# Editing a nanobody against UPF0235 protein CH330_01790

The surface this nanobody covered on its target, UPF0235 protein CH330_01790 from Bacteria candidate phyla, stretched from a set of strands across the end of a helix and into the following loop. It mixed hydrophobic side chains with charged ones.

Target: MRLRITVQPGSKKEEIIKQADGTLHVRVKAPARENKANEAVIRIVARFLEIPKSSVHIKAGLHSRRKLLEISEKFP

Starting nanobody: QVQLQESGGGLVQPGGSLRLSCAASGFTISDYTMGWFRQAPGKEREFVAASIVEFGFTNYADSVKGRFTISTDNAKNTVYLQMNSLNSGDTAVYYCAAAKIGVGGIRDEDRVDYWGQGTQVTVSS

Predicted starting complex, target first:
């Protein structure tokens, strides 16, 4: 499954907001540093979907704030 | 006014199938995670299945994987649970649930915004 998101780093709160175009806006507390913001995105999205963090992969980004996530859905 | 109305419950033989429906009014299901829970007599209510409707992402309890399928019809604002290969352990009252998209998931019942009244499913030999 693929999930398109936008990311706002350095936020006061962690938030997930559904946007009118059907994408998710993800606000993270982590600073704009690539590895810190990316780690927070993976954690927040994994918690939202109720899946392990290892199932969430950043497959593509446009200038780091627009990301395509791939979710490894393993059904036993 | 928000309402979740379940239907489709009943008596079924082991190995049989039922399809539950949950018609939502007062909100658009595509803004929500829609789910099904069940409660057997003398047990705590347990998670069965969920769909994050906008994205088509589904999640199932281990006990129902491969037998149950959650689906949606956005035009009818309705969620379904197709239940196949039923056994006596599936006997319960089934509840429809809705949780607005946000941080966290629907398996935490504290995040559920709306509950249906429930529909009885009985699997008898």

Residues are numbered sequentially along each chain, without an antibody numbering scheme. Every structure and change in binding here was computed, not measured.

At the start, the binder's CDR1 and CDR2 formed salt bridges with the target's Lys18. CDR2 also covered the target's Met1, Leu3, Leu24, Phe48, Leu49 and Ile51, while CDR3 reached Glu15, Phe48 and Glu50. Each mutant was built on and compared with the best design so far, the baseline.

## 1. Position 59

The binder with serine in place of Asn59 was a weaker predicted hit than the baseline. This CDR2 asparagine had only grazed the target's Leu49 and Glu50, and the mutant could not be placed reliably, so the contacts left the drop unexplained.

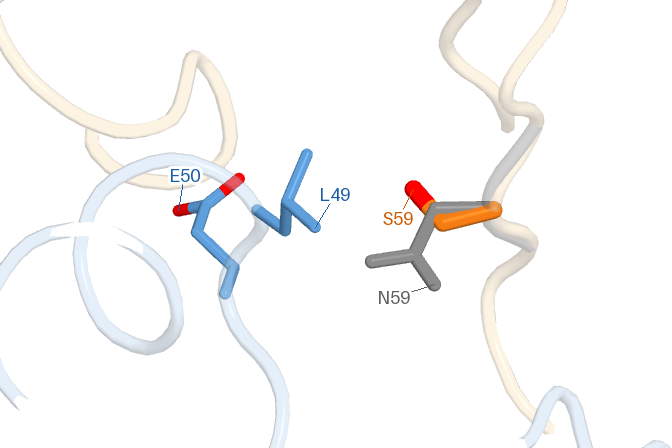
Serine in place of Asn59, overlaid on the earlier pose by Leu49 and Glu50, with the old side chain gray, the new one orange and target residues blue. Each close-up shows one of several predicted models, with close polar atoms joined by dashes; some don't hold up in repeat predictions, and the text doesn't count them.

## 2. Position 112

Tyrosine in place of Val112 seemed to leave predicted affinity higher, and this mutant became the baseline. Neither residue at this CDR3 position held a steady target contact, suggesting an indirect effect.

Elsewhere, the binder's Asn59 gained a hydrogen bond to the target's Leu49 backbone, and Ile106 gained packing and a backbone-to-backbone bond with Phe48. The binder's Ser30 and Ile106 lost their bonds to Lys18 and Glu50, respectively, and Phe57 left Ile51.

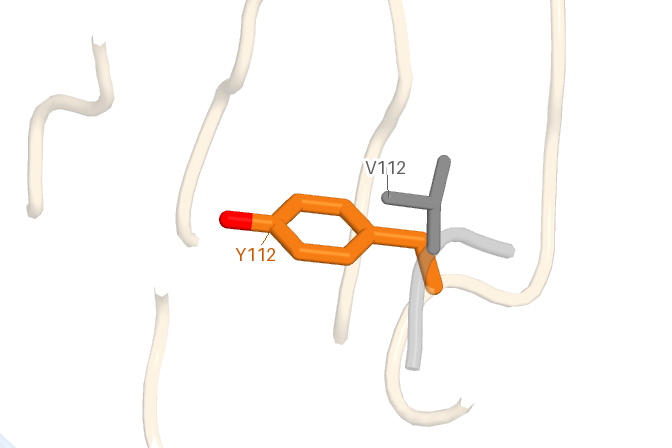
Tyrosine in place of Val112, with no target residue near enough to draw.

## 3. Positions 31, 59 and 107

Phenylalanine in place of Asp31, leucine in place of Asn59 and aspartate in place of Arg107 together strongly disfavored predicted binding. The original residues had supplied a salt bridge to the target's Lys18, hydrogen bonds to the Leu49 and Glu50 backbone, and packing against Glu50, respectively. Removing polar partners and putting an acid near Glu50 could all have hurt, but no dependable pose emerged and no edit could be singled out.

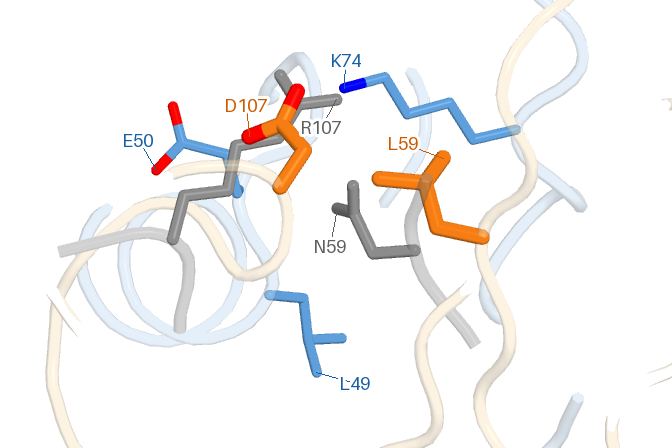
Leucine in place of Asn59 and aspartate in place of Arg107, with target Leu49, Glu50 and Lys74.

## 4. Position 57

With asparagine in place of Phe57, the baseline remained by far the better predicted binder. The CDR2 ring had rested on the target's Met1 and Leu49. The mutant's position was uncertain, but a small polar amide would presumably cover those greasy side chains poorly.

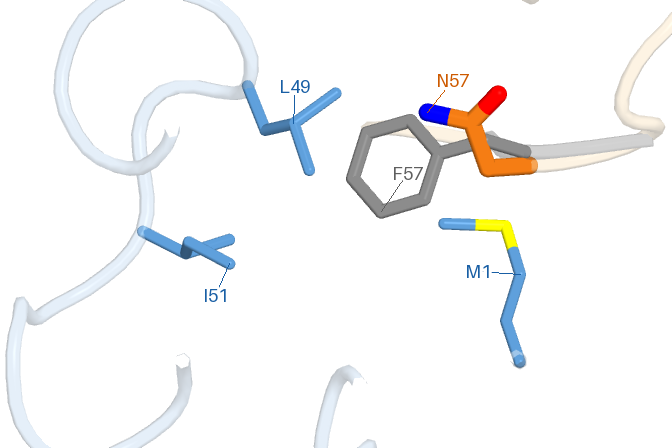
Asparagine in place of Phe57, overlaid on the earlier pose by target Met1, Leu49 and Ile51.

## 5. Position 59

Next came isoleucine in place of Asn59, and its computed binding was weaker than the baseline's, with no trustworthy pose. Isoleucine's side chain cannot make asparagine's hydrogen bonds to the target's Leu49 and Glu50 backbone. Since the shorter, polar serine had also fared worse, both reach and polarity may have mattered.

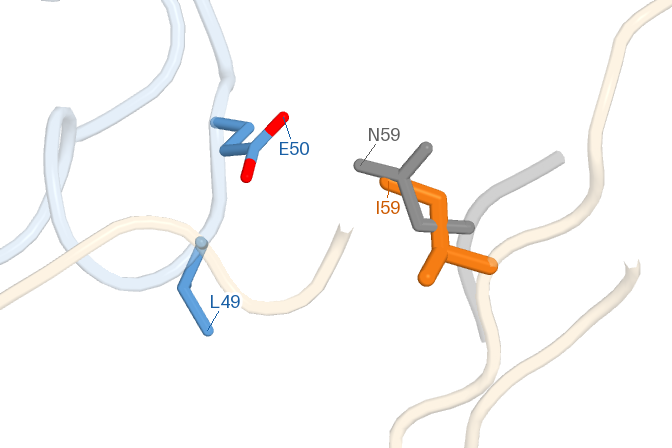
Isoleucine in place of Asn59, beside target Leu49 and Glu50.

## 6. Position 102

In this binder, phenylalanine in place of Gly102 sharply reduced predicted binding. The CDR3 glycine had brushed the target's Ile16 and Phe48, and the mutant found no clear pose. A ring may have been too bulky there, or the loop may have needed glycine's flexibility.

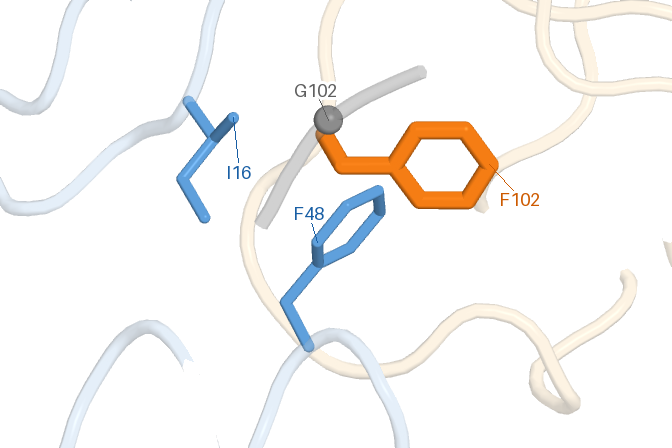
Phenylalanine in place of Gly102, near target Ile16 and Phe48.

## 7. Position 55

The binder with arginine in place of Phe55 was a much weaker predicted hit than the baseline. This CDR2 phenylalanine had lain against Leu3 and Leu24 on the target's strands. Although the new contacts were unresolved, burying a charge against two leucines would probably be costly.

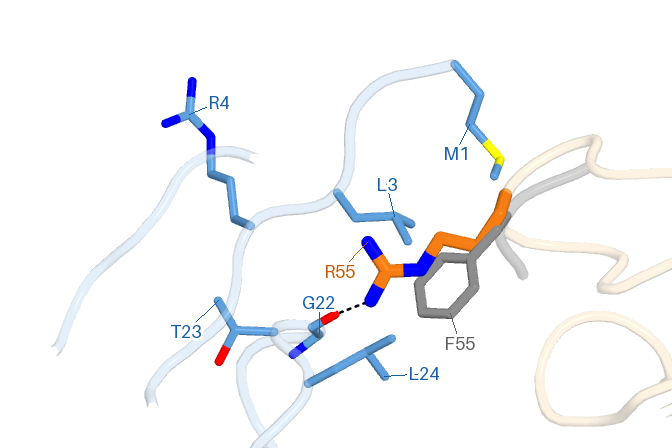
Arginine in place of Phe55, with target residues including Met1, Leu3 and Leu24.

## 8. Position 57

Glutamate in place of Phe57 appeared to leave predicted affinity far lower, without a reliable pose. Like asparagine, it offered a polar group where the ring had covered the target's Met1 and Leu49, supporting the idea that this patch needed a hydrophobic partner.

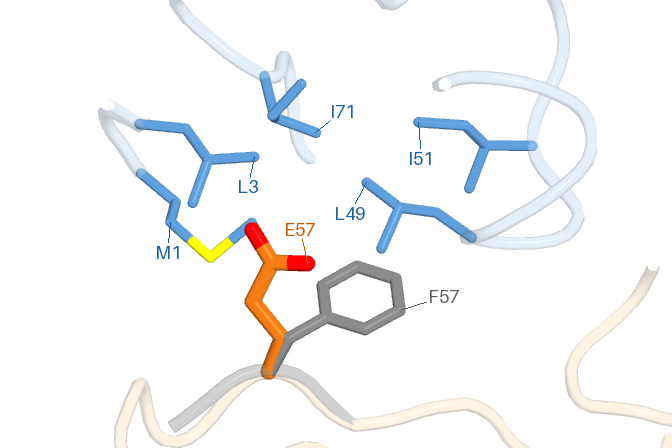
Glutamate in place of Phe57, overlaid on the earlier pose near target Met1, Leu49 and Ile51.

## 9. Position 103

Serine in place of Val103 disfavored binding in the model. The CDR3 valine had leaned on the target's Glu14 and Glu15. Even glutamates have nonpolar stems to pack against, and serine perhaps offered too little surface, though its placement was uncertain.

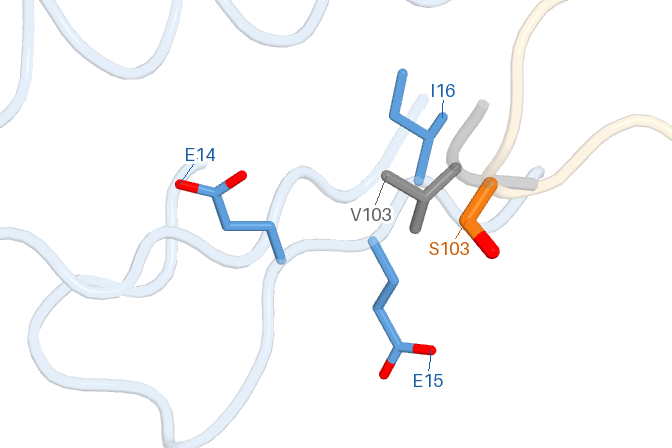
Serine in place of Val103, near target Glu14, Glu15 and Ile16.

## 10. Position 104

With methionine in place of Gly104, the baseline was predicted to stay well ahead. The CDR3 glycine had made only glancing contact with Arg47 and Phe48 on the target's helix. The mutant had no convincing pose, possibly because the loop could not easily accommodate a side chain there.

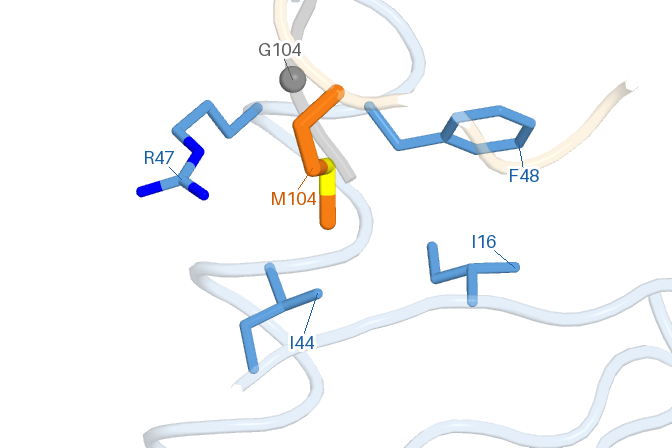
Methionine in place of Gly104, with target Ile16, Ile44, Arg47 and Phe48.

## 11. Positions 57 and 104

This mutant carried serine in place of Phe57 and leucine in place of Gly104, and its predicted binding was weaker than the baseline's. It removed the ring from the target's Met1 and Leu49 and added bulk near Arg47 and Phe48. With no secure pose, it was unclear why the pair cost less than the earlier single edits at these positions.

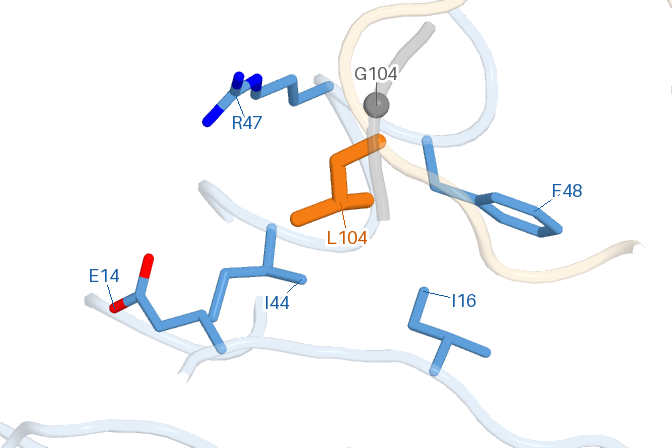
Leucine in place of Gly104, with target residues including Arg47 and Phe48.

## 12. Positions 57 and 106

Methionine in place of Phe57, with leucine in place of Ile106, greatly reduced predicted binding and left the pose in doubt. Phe57 had covered the target's Met1 and Leu49, while Ile106 had packed against Phe48 and Leu49 and bonded to the Phe48 backbone. Both replacements were hydrophobic, so shape may have mattered at one site or both.

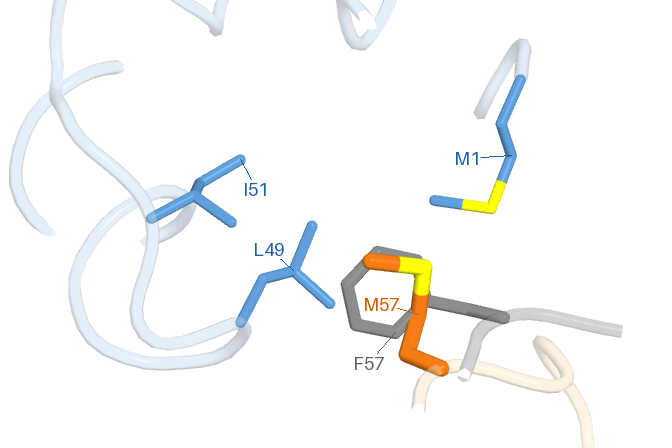
Methionine in place of Phe57, near target Met1, Leu49 and Ile51.

## 13. Positions 54, 55 and 106

The binder with alanine in place of Glu54, isoleucine in place of Phe55 and valine in place of Ile106 was a stronger predicted hit, and became the baseline.

Ala54 still touched the target's Lys18, without the salt bridge. Ile55 kept Leu3 and Leu24 and added Met1, suggesting that this site could do without a ring. Val106 retained its packing and backbone bond with Phe48 but left Leu49, and both it and the binder's Arg107 gained backbone hydrogen bonds to Glu50. No one edit could take the credit.

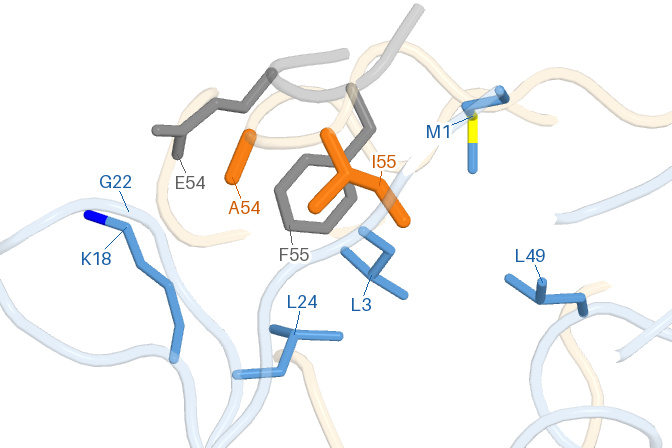
Isoleucine in place of Phe55 and alanine in place of Glu54, with target residues including Met1, Leu3, Lys18 and Leu24.

## 14. Position 52

Valine in place of Ile52 seemed to leave computed affinity higher, and the edit was carried forward. Both CDR2 residues packed against the target's Phe48, but the binder's Val106 now also reached Leu49. Trimming one carbon may have let the neighboring loop settle closer.

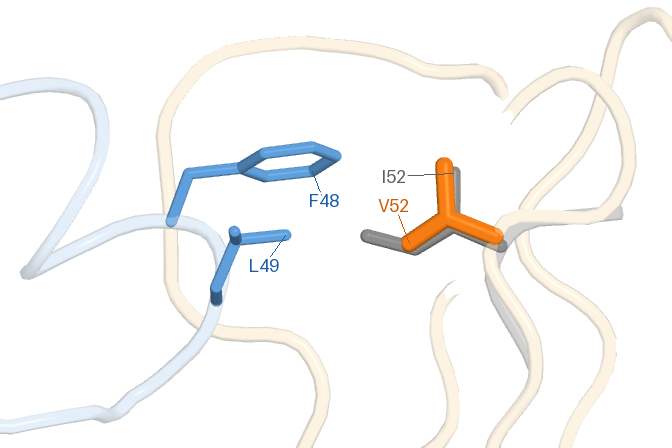
Valine in place of Ile52, beside target Phe48 and Leu49.

## 15. Positions 99 and 101

Valine in place of Ala99 and valine in place of Ile101 jointly favored predicted binding, and both joined the baseline. CDR3 position 99 had no steady target contact before or after. Position 101 kept the target's Lys18 and exchanged Ile16 for Phe48.

The binder's Val103 left Glu14 and Glu15, while its Asp108 gained a backbone hydrogen bond to Glu50, bringing two negative charges close. The loop may have shifted toward the helix end, through either edit or both.

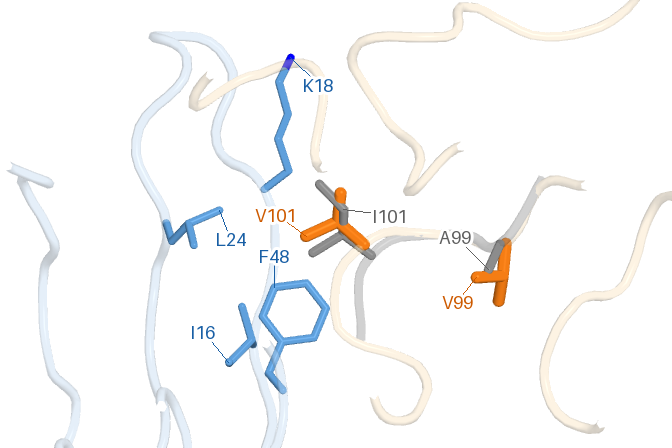
Valine in place of both Ile101 and Ala99, with target Ile16, Lys18, Leu24 and Phe48.

## 16. Positions 33, 57 and 105

With methionine in place of Thr33, lysine in place of Phe57 and isoleucine in place of Gly105, the baseline remained much the better predicted binder. Thr33 had skimmed the target's Phe48, Gly105 had skimmed Arg47, Phe48 and Glu50, and Phe57 had covered Met1, Leu49 and Ile51. Crowding or a charge on that hydrophobic patch could have been responsible, but no reliable pose was available to tell.

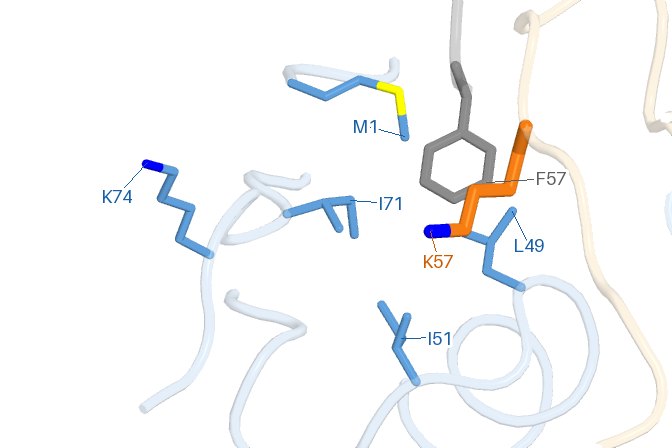
Lysine in place of Phe57, with target residues including Met1, Leu49 and Ile51.

## 17. Position 104

Here the edit was serine in place of Gly104, and modelled binding was far weaker than the baseline's. Glycine had just brushed the target's Phe48. Serine packed against Arg47, and the binder's Gly105 gained a backbone bond to Glu50.

However, the binder's Phe57 left Ile51, Asn59 lost its bond to Glu50, and Val106 lost its backbone bond to Phe48. Even a small side chain apparently disturbed the loop's fit.

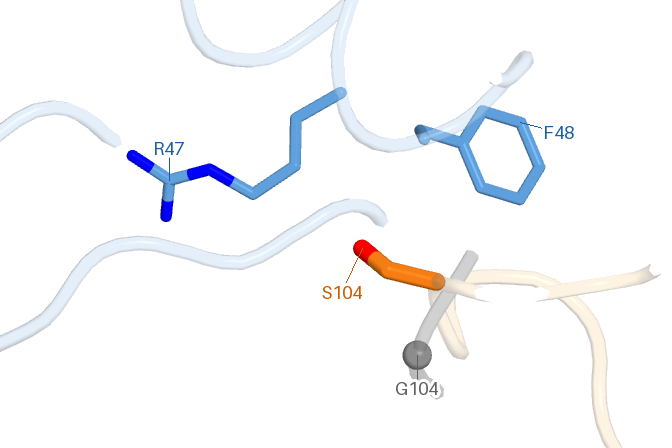
Serine in place of Gly104, beside target Arg47 and Phe48.

## 18. Positions 104 and 106

Leucine in place of Gly104, with lysine in place of Val106, steeply reduced predicted binding. Leu104 packed against the target's Arg47 and Phe48. Lys106 hydrogen-bonded to the Phe48 backbone and to Glu50, and both it and Arg107 formed salt bridges with Glu50.

Gone were valine's packing on Phe48, Leu49 and Glu50, its backbone-to-backbone bond, the binder's Val101 contact with Phe48, and the Asn59 and Asp108 bonds to Glu50. The new charge pairs apparently could not make up for the lost fit.

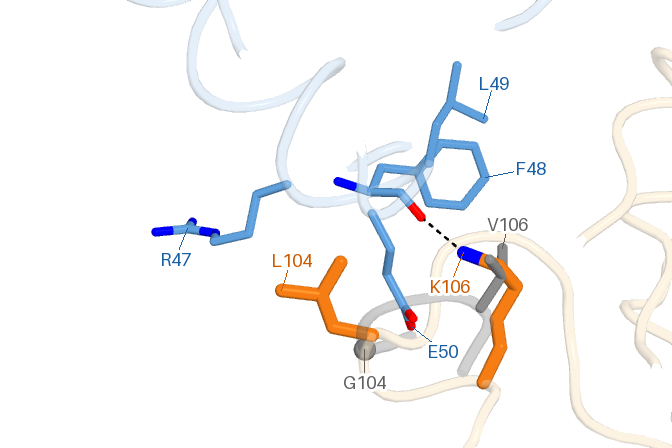
Lysine in place of Val106 and leucine in place of Gly104, with target Arg47, Phe48, Leu49 and Glu50.

## The final design

Mutant 15 was the best overall, with a confidently modelled interface and far better predicted binding than the start. It carried Val52, Ala54, Ile55, Val99, Val101, Val106 and Tyr112.

Final nanobody: QVQLQESGGGLVQPGGSLRLSCAASGFTISDYTMGWFRQAPGKEREFVAASVVAIGFTNYADSVKGRFTISTDNAKNTVYLQMNSLNSGDTAVYYCAAVKVGVGGVRDEDRYDYWGQGTQVTVSS

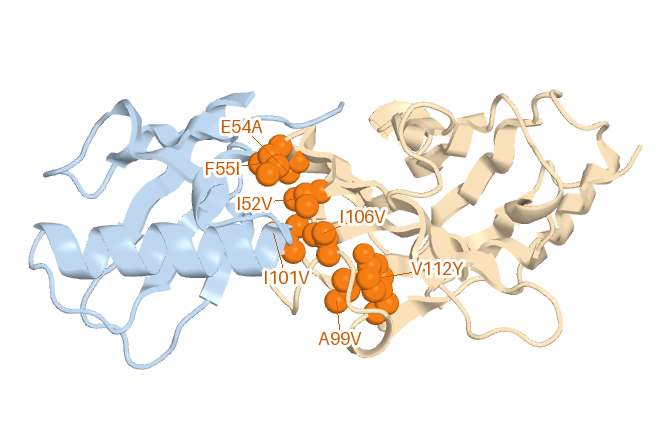
The final complex, with the target pale blue, the binder pale orange and side chains that differ from the start as orange spheres.

## What this target wants

The predictions favored hydrophobic cover on the target's nonpolar patch: the binder's Phe57 over Met1, Leu49 and Ile51, Ile55 over Met1, Leu3 and Leu24, and compact valines at 52, 101 and 106 around Phe48.

At the polar edges, the favored design bonded Asn59 to the target's Leu49 and Glu50 backbone, and used the backbone of binder residues 106 to 108 to hold Phe48 and Glu50. Its Asp31 kept a salt bridge with Lys18, while the one from position 54 appeared dispensable.

The predictions argued against replacing the binder's Phe57 or Asn59, putting arginine at 55 or serine at 103, adding bulk at Gly102, or giving Gly104 even a small side chain.